Antibody substitutions against UPF0122 protein BBG48_002290

The starting design is an antibody Fv that sits across the helices of UPF0122 protein BBG48_002290 from Criibacterium bergeronii. All structures and binding effects here are computed, not measured.

Target: MTRVFEMNELLDIYGGLLTEKQISIMNLYYQEDLSLAEISEMMDISRQAVYDSIKKSEKQLSNYDEVLHFKELTENTEKIKERLEEFLDSDTTNLNETQLSQLNDILKLFEKGD

Starting design: VH: QVQLQESGPGLVKPSETLSLTCTVSGGLIFTRYYYLGWIRQPPGKGLEWIGSIYESGRTLYNPSLKSRVTISVDTSKNQFSLKMNSMTAADTAVYYCARTPRPTFHPLRGYRRSLRGYWGQGTLVTVSS VL: QSALTQPPSVSGAPGQRVAISCTGSSAKSGELYDIHWYQQLPRTAPKLLIYGDKKRASGVPDRFSGSQSGTSASLVITGLQPEDEADYFCQSRYRLKSVRVFGTGTKVTVL

Backbone model:
């Protein structure tokens, strides 16, 4: 798993805790793959300011996850959902309408927040 | 920026195997926010989902095609592939690869970046003797 | 699995509202889930408009909106423009089955 993949994962989890300026620079760098020079021109700030913002943001994101561990929580939650979906895709499942309705409601719990 | 490009033969003989490759450039082939897929469209007709593959390695196939379809990934080449056995004239279509947003659990409310879908240009595959 | 049902065509004058329905079969497989809407202009690849039932993809105007209830979904285009004349496809899974299926497609004509 690459540094870019890891940072995008943390940005997706914790980006809402960063300032709008930090989010903008991080998205341009990690999501749009712009160089420091390109971001500097676009946002009309020095290349050093861009670099400093990226480094500050990376440290903040890493520190958040060292305390909260939401990366692990997210990974475990997605794994649980996937295993439940695989169980439901099996032809050996013989559930009645009440059980199917209950499972539909359980799967909806993974959809909280958006 | 991420781009997808299909490659492979445009002509396949009946009963032979179609092999297509999708090359992903400008970004990683997998993230947990996207899945990869193959879709086809016979001339003048609608879209048909062939199958999808996820970062976990999970594959899903259209039940009507499942017996003759395989989707695989080569992460070292940033590519994924479609193999479809036993081609017939009914399989003549434009074949698209795509990288598509998927639902993911989000532990903090309020931050959701807008995602985009990525499609290749499509490649026409004709099945003819 | 059967294709999701869409009307074959809808039409409207510029500036008007049109709605496109997308309907699944009865609920053995649960509700429609993770609905995508695609726009296909003539002789081009499809373009994602809506994903996750109602989220607009990056770069899509806010006059496009999606909704879902039970086994039905809807794409609404407000302020209809000439460039909206295209084919529109829904694609979805059911919550209890992971395989995906496209709708039959709808041609939108701008009068």
């Amino acid at each position: 798993m690459t540094r870019v993949f890891e940072m995008n994962e943390l940005l997706d989890i914790y980006g809402g805790l960063l300032t709008e300026k930090q989010i903008s620079i991080m998205n341009l760098y990690y999501q749009e793959d712009l160089s420091l020079a390109e971001i500097s021109e676009m946002m009309d700030i020095s290349r050093q300011a861009v670099y400093d913002s990226i480094k500050k943001s990376e440290k903040q994101l890493s520190n958040y996850d060292e305390v909260l561990h939401f990366k692990e929580l997210t990974e475990n939650t997605e794994k649980i959902k996937e295993r439940l979906e695989e169980f439901l895709d099996s032809d050996t499942t013989n559930l009645n309408e009440t059980q199917l309705s209950q499972l539909n409601d359980i799967l909806k719990l993974f959809e909280k927040g958006d | 920026q991420v781009q997808l490009q299909e490659s492979g033969p445009g002509l396949v003989k009946p009963s032979e195997t179609l092999s297509l490759t999708c090359t992903v450039s400008g970004g990683l082939i997998f993230t947990r926010y996207y899945y990869l897929g193959w879709i086809r469209q016979p001339p003048g007709k609608g879209l048909e989902w062939i199958g999808s593959i996820y970062e976990s390695g999970r594959t899903l196939y259209n039940p009507s095609l499942k017996s003759r379809v395989t989707i695989s990934v080569d992460t070292s080449k940033n590519q994924f592939s479609l193999k479809m056995n036993s081609m017939t004239a009914a399989d003549t279509a434009v074949y698209y690869c795509a990288r598509t947003p998927r639902p993911t659990f989000h532990p903090l409310r309020g931050y959701r970046r807008s995602l985009r879908g990525y499609w290749g240009q499509g490649t026409l595959v004709t099945v003819s003797s | 699995q059967s294709a999701l049902t869409q009307p074959p065509s809808v039409s409207g004058a510029p500036g008007q509202r049109v709605a496109i329905s997308c309907t699944g079969s009865s609920a053995k497989s649960g509700e429609l889930y993770d609905i995508h809407w695609y726009q296909q202009l003539p002789r081009t690849a499809p373009k994602l408009l809506i994903y996750g039932d109602k989220k607009r993809a990056s770069g899509v105007p806010d006059r496009f909106s999606g909704s879902q209830s039970g086994t039905s979904a809807s794409l609404v285009i407000t302020g209809l423009q000439p460039e909206d004349e295209a084919d529109y496809f829904c694609q979805s899974r059911y919550r209890l089955k992971s395989v995906r299926v496209f709708g039959t497609g709808t041609k939108v004509t701008v009068l």

Numbering is sequential along each chain. Binder residues are marked heavy or light, and unmarked residues are the target's.

In CDR-H3, heavy Phe105 lies against Thr74 and Thr77, and heavy Tyr111 against Gly15, Gly16 and Ile23. CDR-H1 meets Phe5, Glu9 and Asp12, while CDR-H2 faces the acidic stretch from Glu82 to Asp89. The light chain reaches Glu85 and Asp89 and follows the helix from Leu100 to Glu111.

1. Is heavy Phe30Leu + heavy Arg109Leu predicted to be better than the start, worse, or tied? Worse. Before and after, heavy position 30 in CDR-H1 only grazes Phe5, and heavy position 109 in CDR-H3 only grazes the target's tail. Elsewhere, heavy Arg58 loses its salt bridge to Glu85 while heavy Tyr111 gains packing, so the contacts offer no clear explanation.

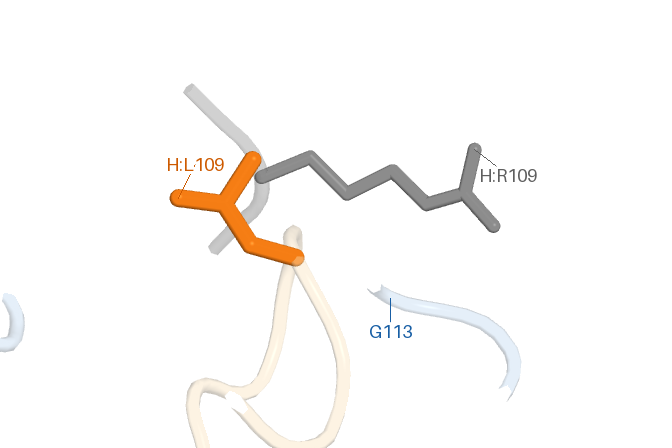
Heavy Arg109Leu near Gly113, with the old side chain gray, the new one orange and the target blue. These views use one predicted model apiece and draw its polar contacts as dashes; only those that persist from model to model count as bonds in the text.

2. In the model, does heavy Tyr111Phe + light Leu96Tyr tighten or loosen the complex? It loosens it. Lacking the hydroxyl, heavy Phe111 keeps both glycines but loses Ile23. In CDR-L3, light Leu96 fits against Leu100, Leu103 and Asn104, whereas the bulkier tyrosine retains only Leu100. Either loss could matter.

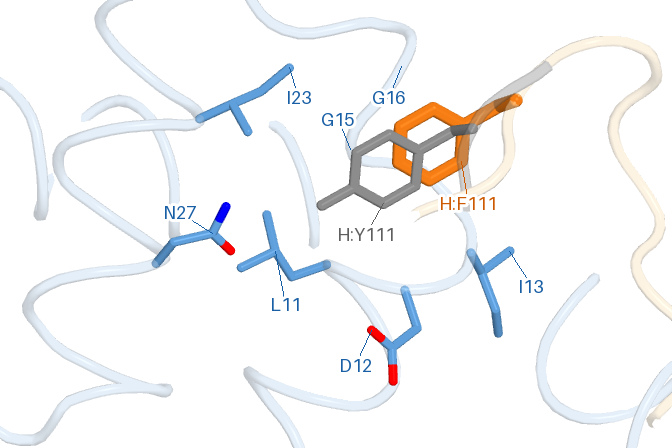
Heavy Tyr111Phe with Gly15, Gly16 and Ile23.

3. How is heavy Thr104His + light Leu96Tyr predicted to fare against the start? It fares worse. The CDR-H3 threonine only brushes Glu78, while histidine packs there and hydrogen-bonds to Asp12. Light Tyr96, however, keeps only Asn104. Its second showing suggests that a large ring fits this leucine patch poorly.

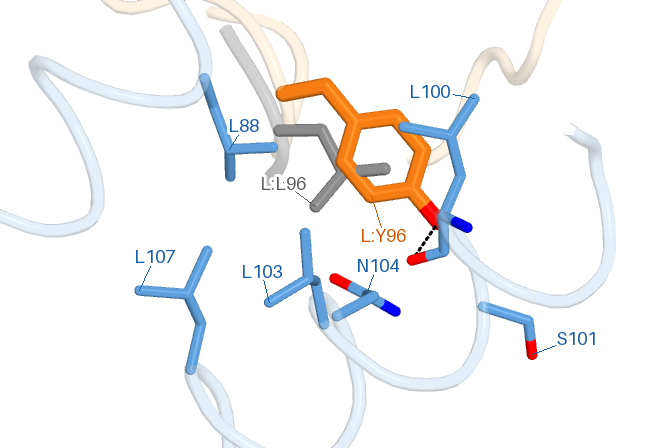
Light Leu96Tyr with Leu100, Leu103 and Asn104.

4. Is predicted binding worse or better with heavy Glu55Ser + light Lys55Arg? Neither; it is about the same, and the start is kept. The short CDR-H2 serine gives up the glutamate's packing against Phe5, and either basic residue in CDR-L2 scarcely reaches Asp114. Both positions appear peripheral.

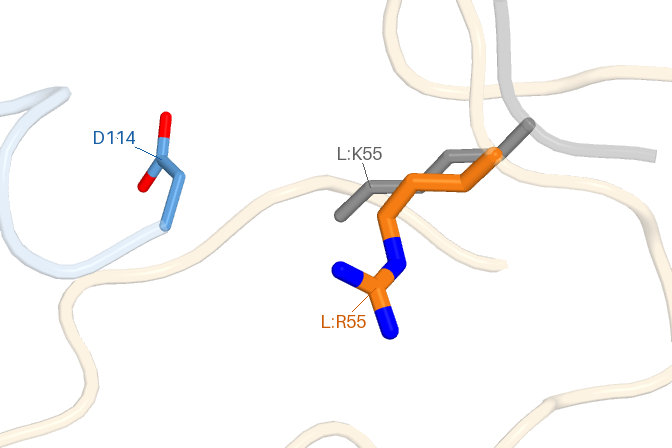
Light Lys55Arg near Asp114.

5. Is heavy Phe30Leu + light Leu96Lys a stronger or weaker predicted binder than the start? Far weaker. Heavy position 30 loses its faint contact with Phe5, and light Lys96 only skims Leu88, Asp89 and Leu100. Light Glu31 also loses its bonds to Asn104 and Lys108. Placing a charge on a hydrophobic patch is a plausible cause.

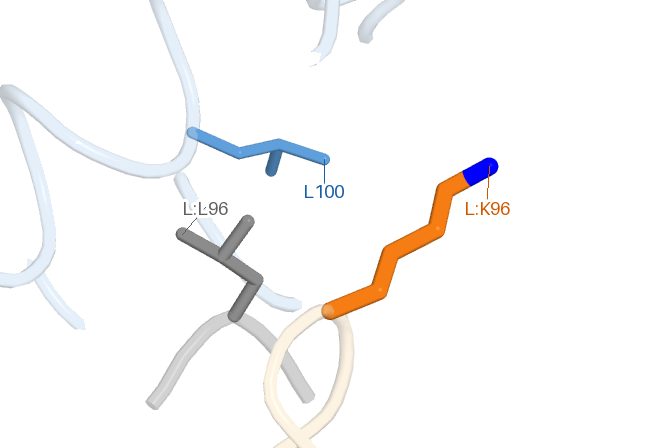
Light Leu96Lys near Leu100, with the old binder laid onto the new pose.

6. Is computed binding diminished with heavy Thr31Glu + light Leu96Thr? Yes, greatly. The original residues pack against Phe5 and the Leu100 patch, respectively, and both replacements are more polar. That may suit these surfaces poorly, but the candidate cannot be placed reliably, so its contacts are unknown.

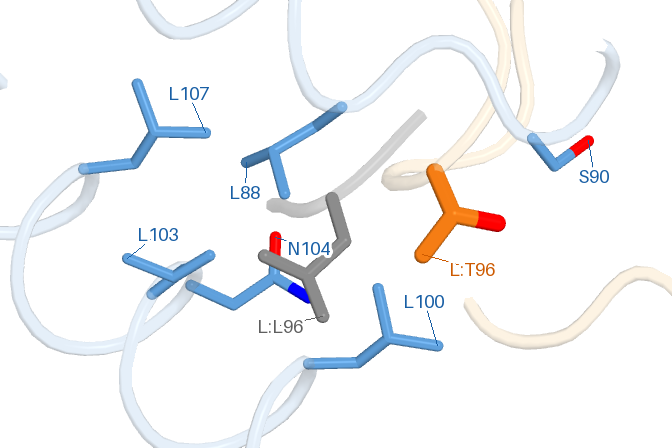
Light Leu96Thr with Leu100, Leu103 and Asn104.

7. Does the prediction rate heavy Leu108Lys + light Arg95His better, worse or tied? Far worse. Heavy Leu108 nestles against Tyr14, Leu17 and Phe70. Light Arg95 lies along Leu107 and Lys108, hydrogen-bonds to Asn104 and forms a salt bridge with Glu111. Neither replacement holds a lasting contact, so two likely anchors vanish together.

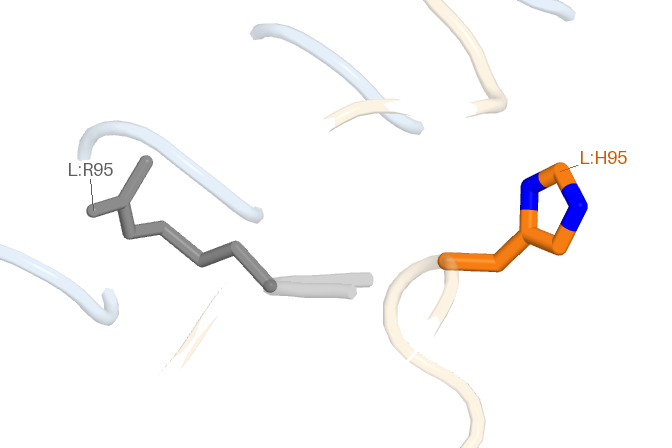
Light Arg95His, with the old binder laid onto the new pose and no target residue close enough to draw.

8. Does heavy Leu28Pro + heavy His106Pro tighten or loosen the modelled complex? It tightens it greatly, and this becomes the best design so far. Heavy Pro106 gives up histidine's hydrogen bond to the Asp12 backbone but packs against Ile13 as well as Asp12. Heavy position 28 moves its glancing contact from Thr2 and Phe5 to Asp33. Heavy Arg32 gains Phe5 and Asn8, and heavy Phe105 gains Phe110. The prolines may stiffen their loops in a useful shape, though neither can be credited alone.

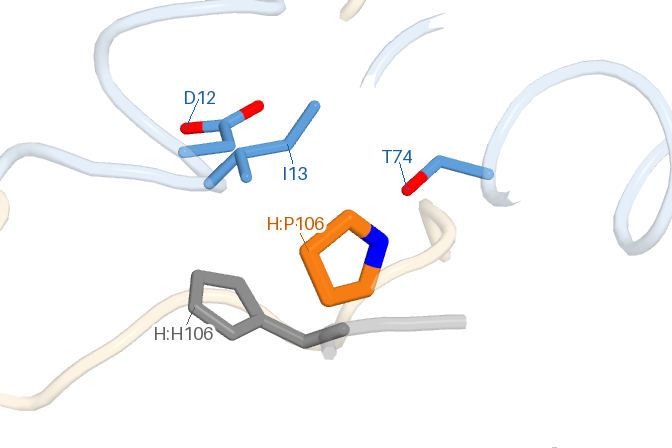
Heavy His106Pro with Asp12, Ile13 and Thr74.

9. How does heavy Tyr111Arg + light Glu31Lys fare in the model against the best design so far? Much worse. Heavy Arg111 keeps a hydrogen bond to the Leu11 backbone but loses the ring's packing against Gly15, Gly16 and Ile23. The charge reversal in CDR-L1 removes the Lys108 salt bridge and the Asn104 contacts, and the pose shifts.

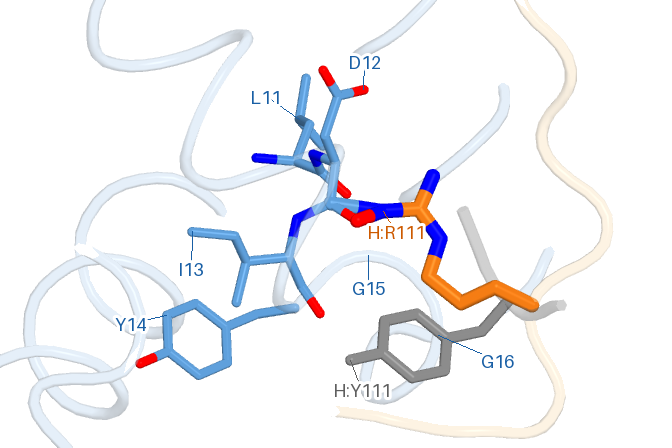
Heavy Tyr111Arg near Leu11, Gly15 and Gly16, with the old binder laid onto the new pose.

10. Is binding expected to be worse or better with heavy Tyr111Arg + light Ser98His? Far worse. Light His98 keeps serine's bonds to Asp89 and adds packing. Heavy Arg111 leaves the glycines for a salt bridge with Asp12, heavy Arg32 loses its own bridge there, and the binder shifts. New polar contacts apparently cannot replace a flat ring lying over glycines.

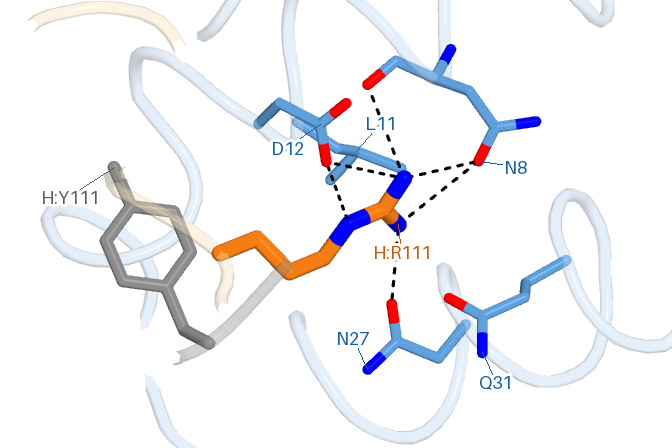
Heavy Tyr111Arg near Asn8, Asp12 and Asn27, with the old binder laid onto the new pose.

11. Is heavy Thr31Ser + heavy Arg113Asn predicted to bind more strongly or more weakly? More strongly, and both substitutions join the best design so far. Heavy position 31 only brushes Phe5 either way. Heavy Asn113 trades arginine's Glu32 salt bridge and Leu28 packing for hydrogen bonds to Asn27 and Glu32. The compact amide may fit this polar spot better, although its effect is not isolated.

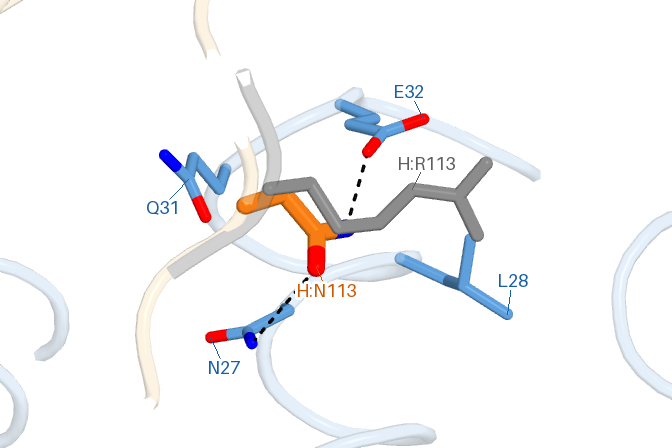
Heavy Arg113Asn with Asn27, Leu28, Gln31 and Glu32.

12. Does heavy Arg58His + light Arg95Gln diminish predicted binding? Yes, sharply. The arginines' salt bridges to Asp89 and Glu111 disappear and the binder moves, leaving heavy His58 against Leu34 and light Gln95 bonded through its backbone to Tyr29. The two positive charges probably help orient the antibody.

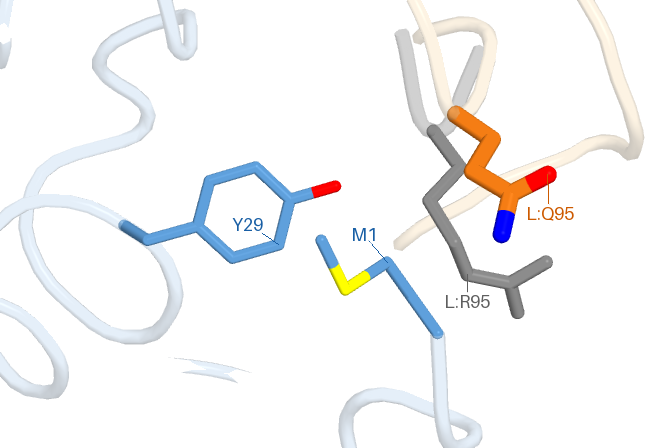
Light Arg95Gln near Met1 and Tyr29, with the old binder laid onto the new pose.

13. Is heavy Tyr111Arg + heavy Asn113Arg computed to be better, worse or tied? Far worse. In a shifted pose, heavy Arg111 makes only a backbone hydrogen bond with Asp12, and heavy position 113 leaves Asn27 and Glu32 to pair with Asp12. Arginine there is compatible with candidate 8's gain, so losing the tyrosine is the likelier main cause.

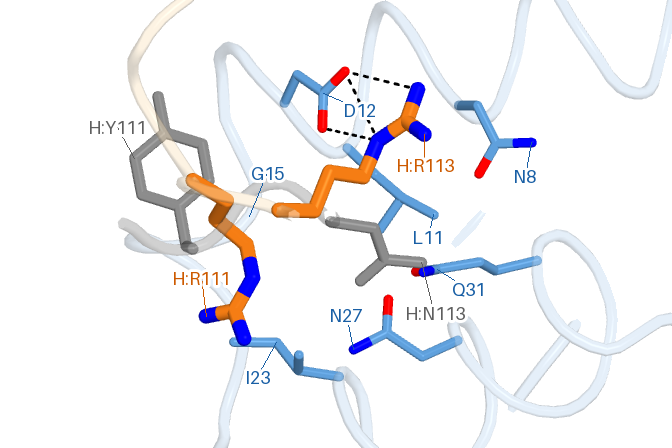
Heavy Tyr111Arg + heavy Asn113Arg near Asp12, Gly15 and Asn27, with the old binder laid onto the new pose.

14. Does heavy Glu55Gln + heavy Arg99Lys tighten or loosen the predicted complex? It loosens it. Packing between heavy position 55 and Phe5 dwindles, and heavy position 99 in CDR-H3 loses its slight touch on Asp33. These small changes explain little, though heavy Tyr33 and heavy Arg112 also lose Gln31, suggesting an indirect effect.

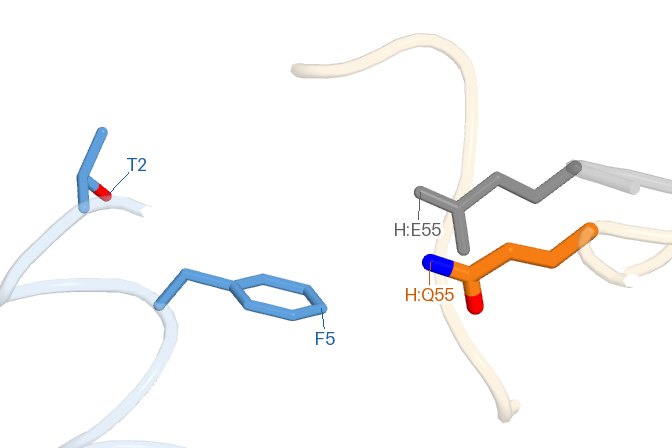
Heavy Glu55Gln with Thr2 and Phe5.

15. How is heavy Tyr33Ser + heavy Arg109Pro expected to fare? Much worse. Heavy Tyr33 in CDR-H1 packs against Asn8, Asp12 and Gln31 and hydrogen-bonds to the first two, whereas serine keeps only the Asp12 bond. Heavy position 109 exchanges a bond to the Asp114 backbone for packing against Ile13. The missing ring may be the larger cost.

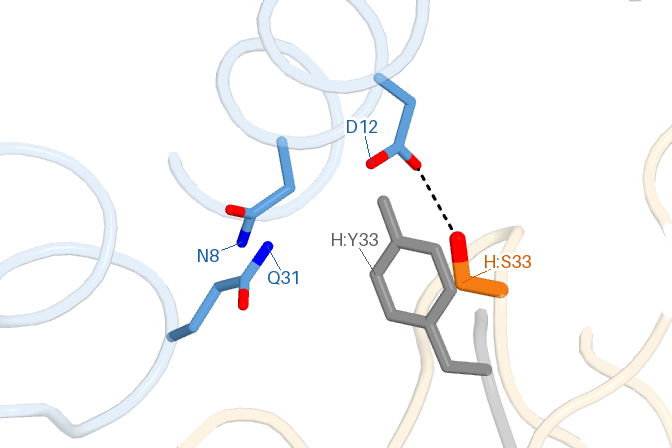
Heavy Tyr33Ser with Asn8, Asp12 and Gln31.

16. Is modelled binding worse or better with heavy Arg99Tyr + heavy Phe105Tyr? Far worse. Heavy Tyr105 gains a hydrogen bond to Lys81 but loses phenylalanine's packing against Thr74 and Thr77. Heavy position 99 again loses its faint contact with Asp33. Either the added hydroxyl or an altered loop base could be responsible.

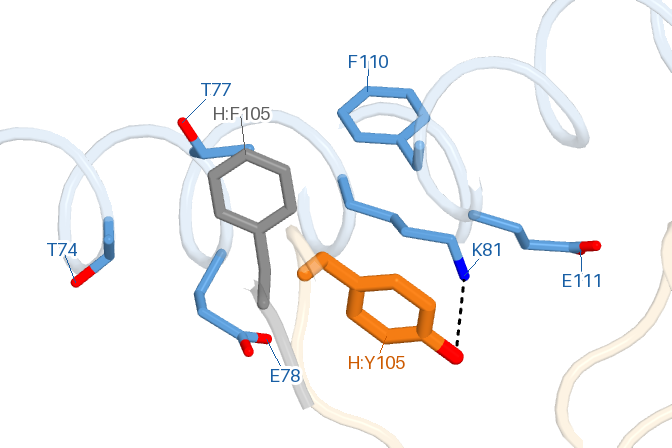
Heavy Phe105Tyr with Thr74, Thr77, Glu78, Lys81 and Phe110.

17. Is heavy Tyr33Asn + light Arg95Asn a stronger or weaker predicted binder than the best design so far? Far weaker. Heavy Asn33 scarcely reaches Asp12, and light Asn95 loses the arginine's whole hold from Asn104 to Glu111. Asparagine seems too short for either role, and it lacks both ring and charge.

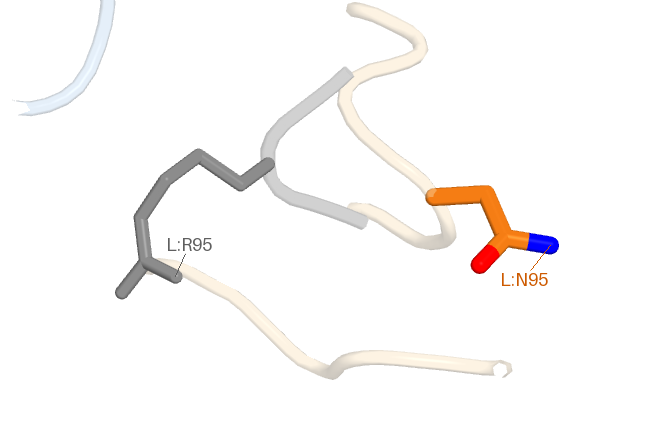
Light Arg95Asn, with the old binder laid onto the new pose and no target residue close enough to draw.

The best design overall is candidate 11, carrying heavy Leu28Pro + heavy Thr31Ser + heavy His106Pro + heavy Arg113Asn. It is predicted to bind far better than the start, with a confidently modelled interface.

Final design: VH: QVQLQESGPGLVKPSETLSLTCTVSGGPIFSRYYYLGWIRQPPGKGLEWIGSIYESGRTLYNPSLKSRVTISVDTSKNQFSLKMNSMTAADTAVYYCARTPRPTFPPLRGYRNSLRGYWGQGTLVTVSS VL: QSALTQPPSVSGAPGQRVAISCTGSSAKSGELYDIHWYQQLPRTAPKLLIYGDKKRASGVPDRFSGSQSGTSASLVITGLQPEDEADYFCQSRYRLKSVRVFGTGTKVTVL

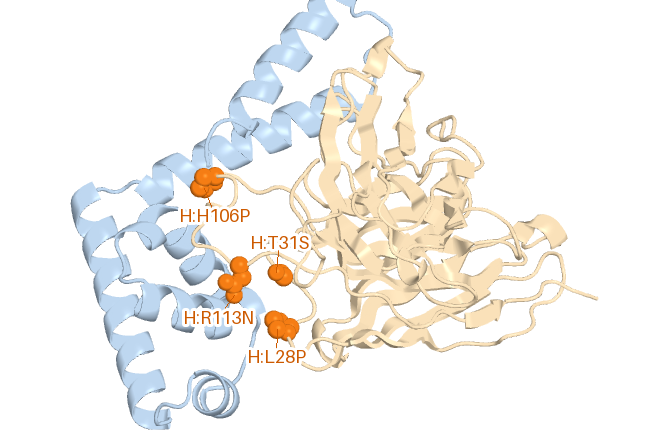
The final complex, with the target pale blue, the binder pale orange and side chains that differ from the start as orange spheres.

The predictions favor rings at the heavy-chain interface: heavy Tyr111 over Gly15 and Gly16, heavy Tyr33 against Asn8 and Asp12, and heavy Phe105 against Thr74 and Thr77. They also favor light Leu96 on the Leu100 patch and complementary charges, pairing heavy Arg32 with Asp12, heavy Arg58 with Asp89, light Arg95 with Glu111, and light Glu31 with Lys108. The gains come with prolines at heavy positions 28 and 106 and small polar residues at heavy positions 31 and 113.

Because substitutions come in pairs, preferences at single positions remain inferences. The predictions argue most consistently against arginine at heavy position 111, bulky or polar replacements for light Leu96, and shorter side chains in place of heavy Tyr33 or light Arg95.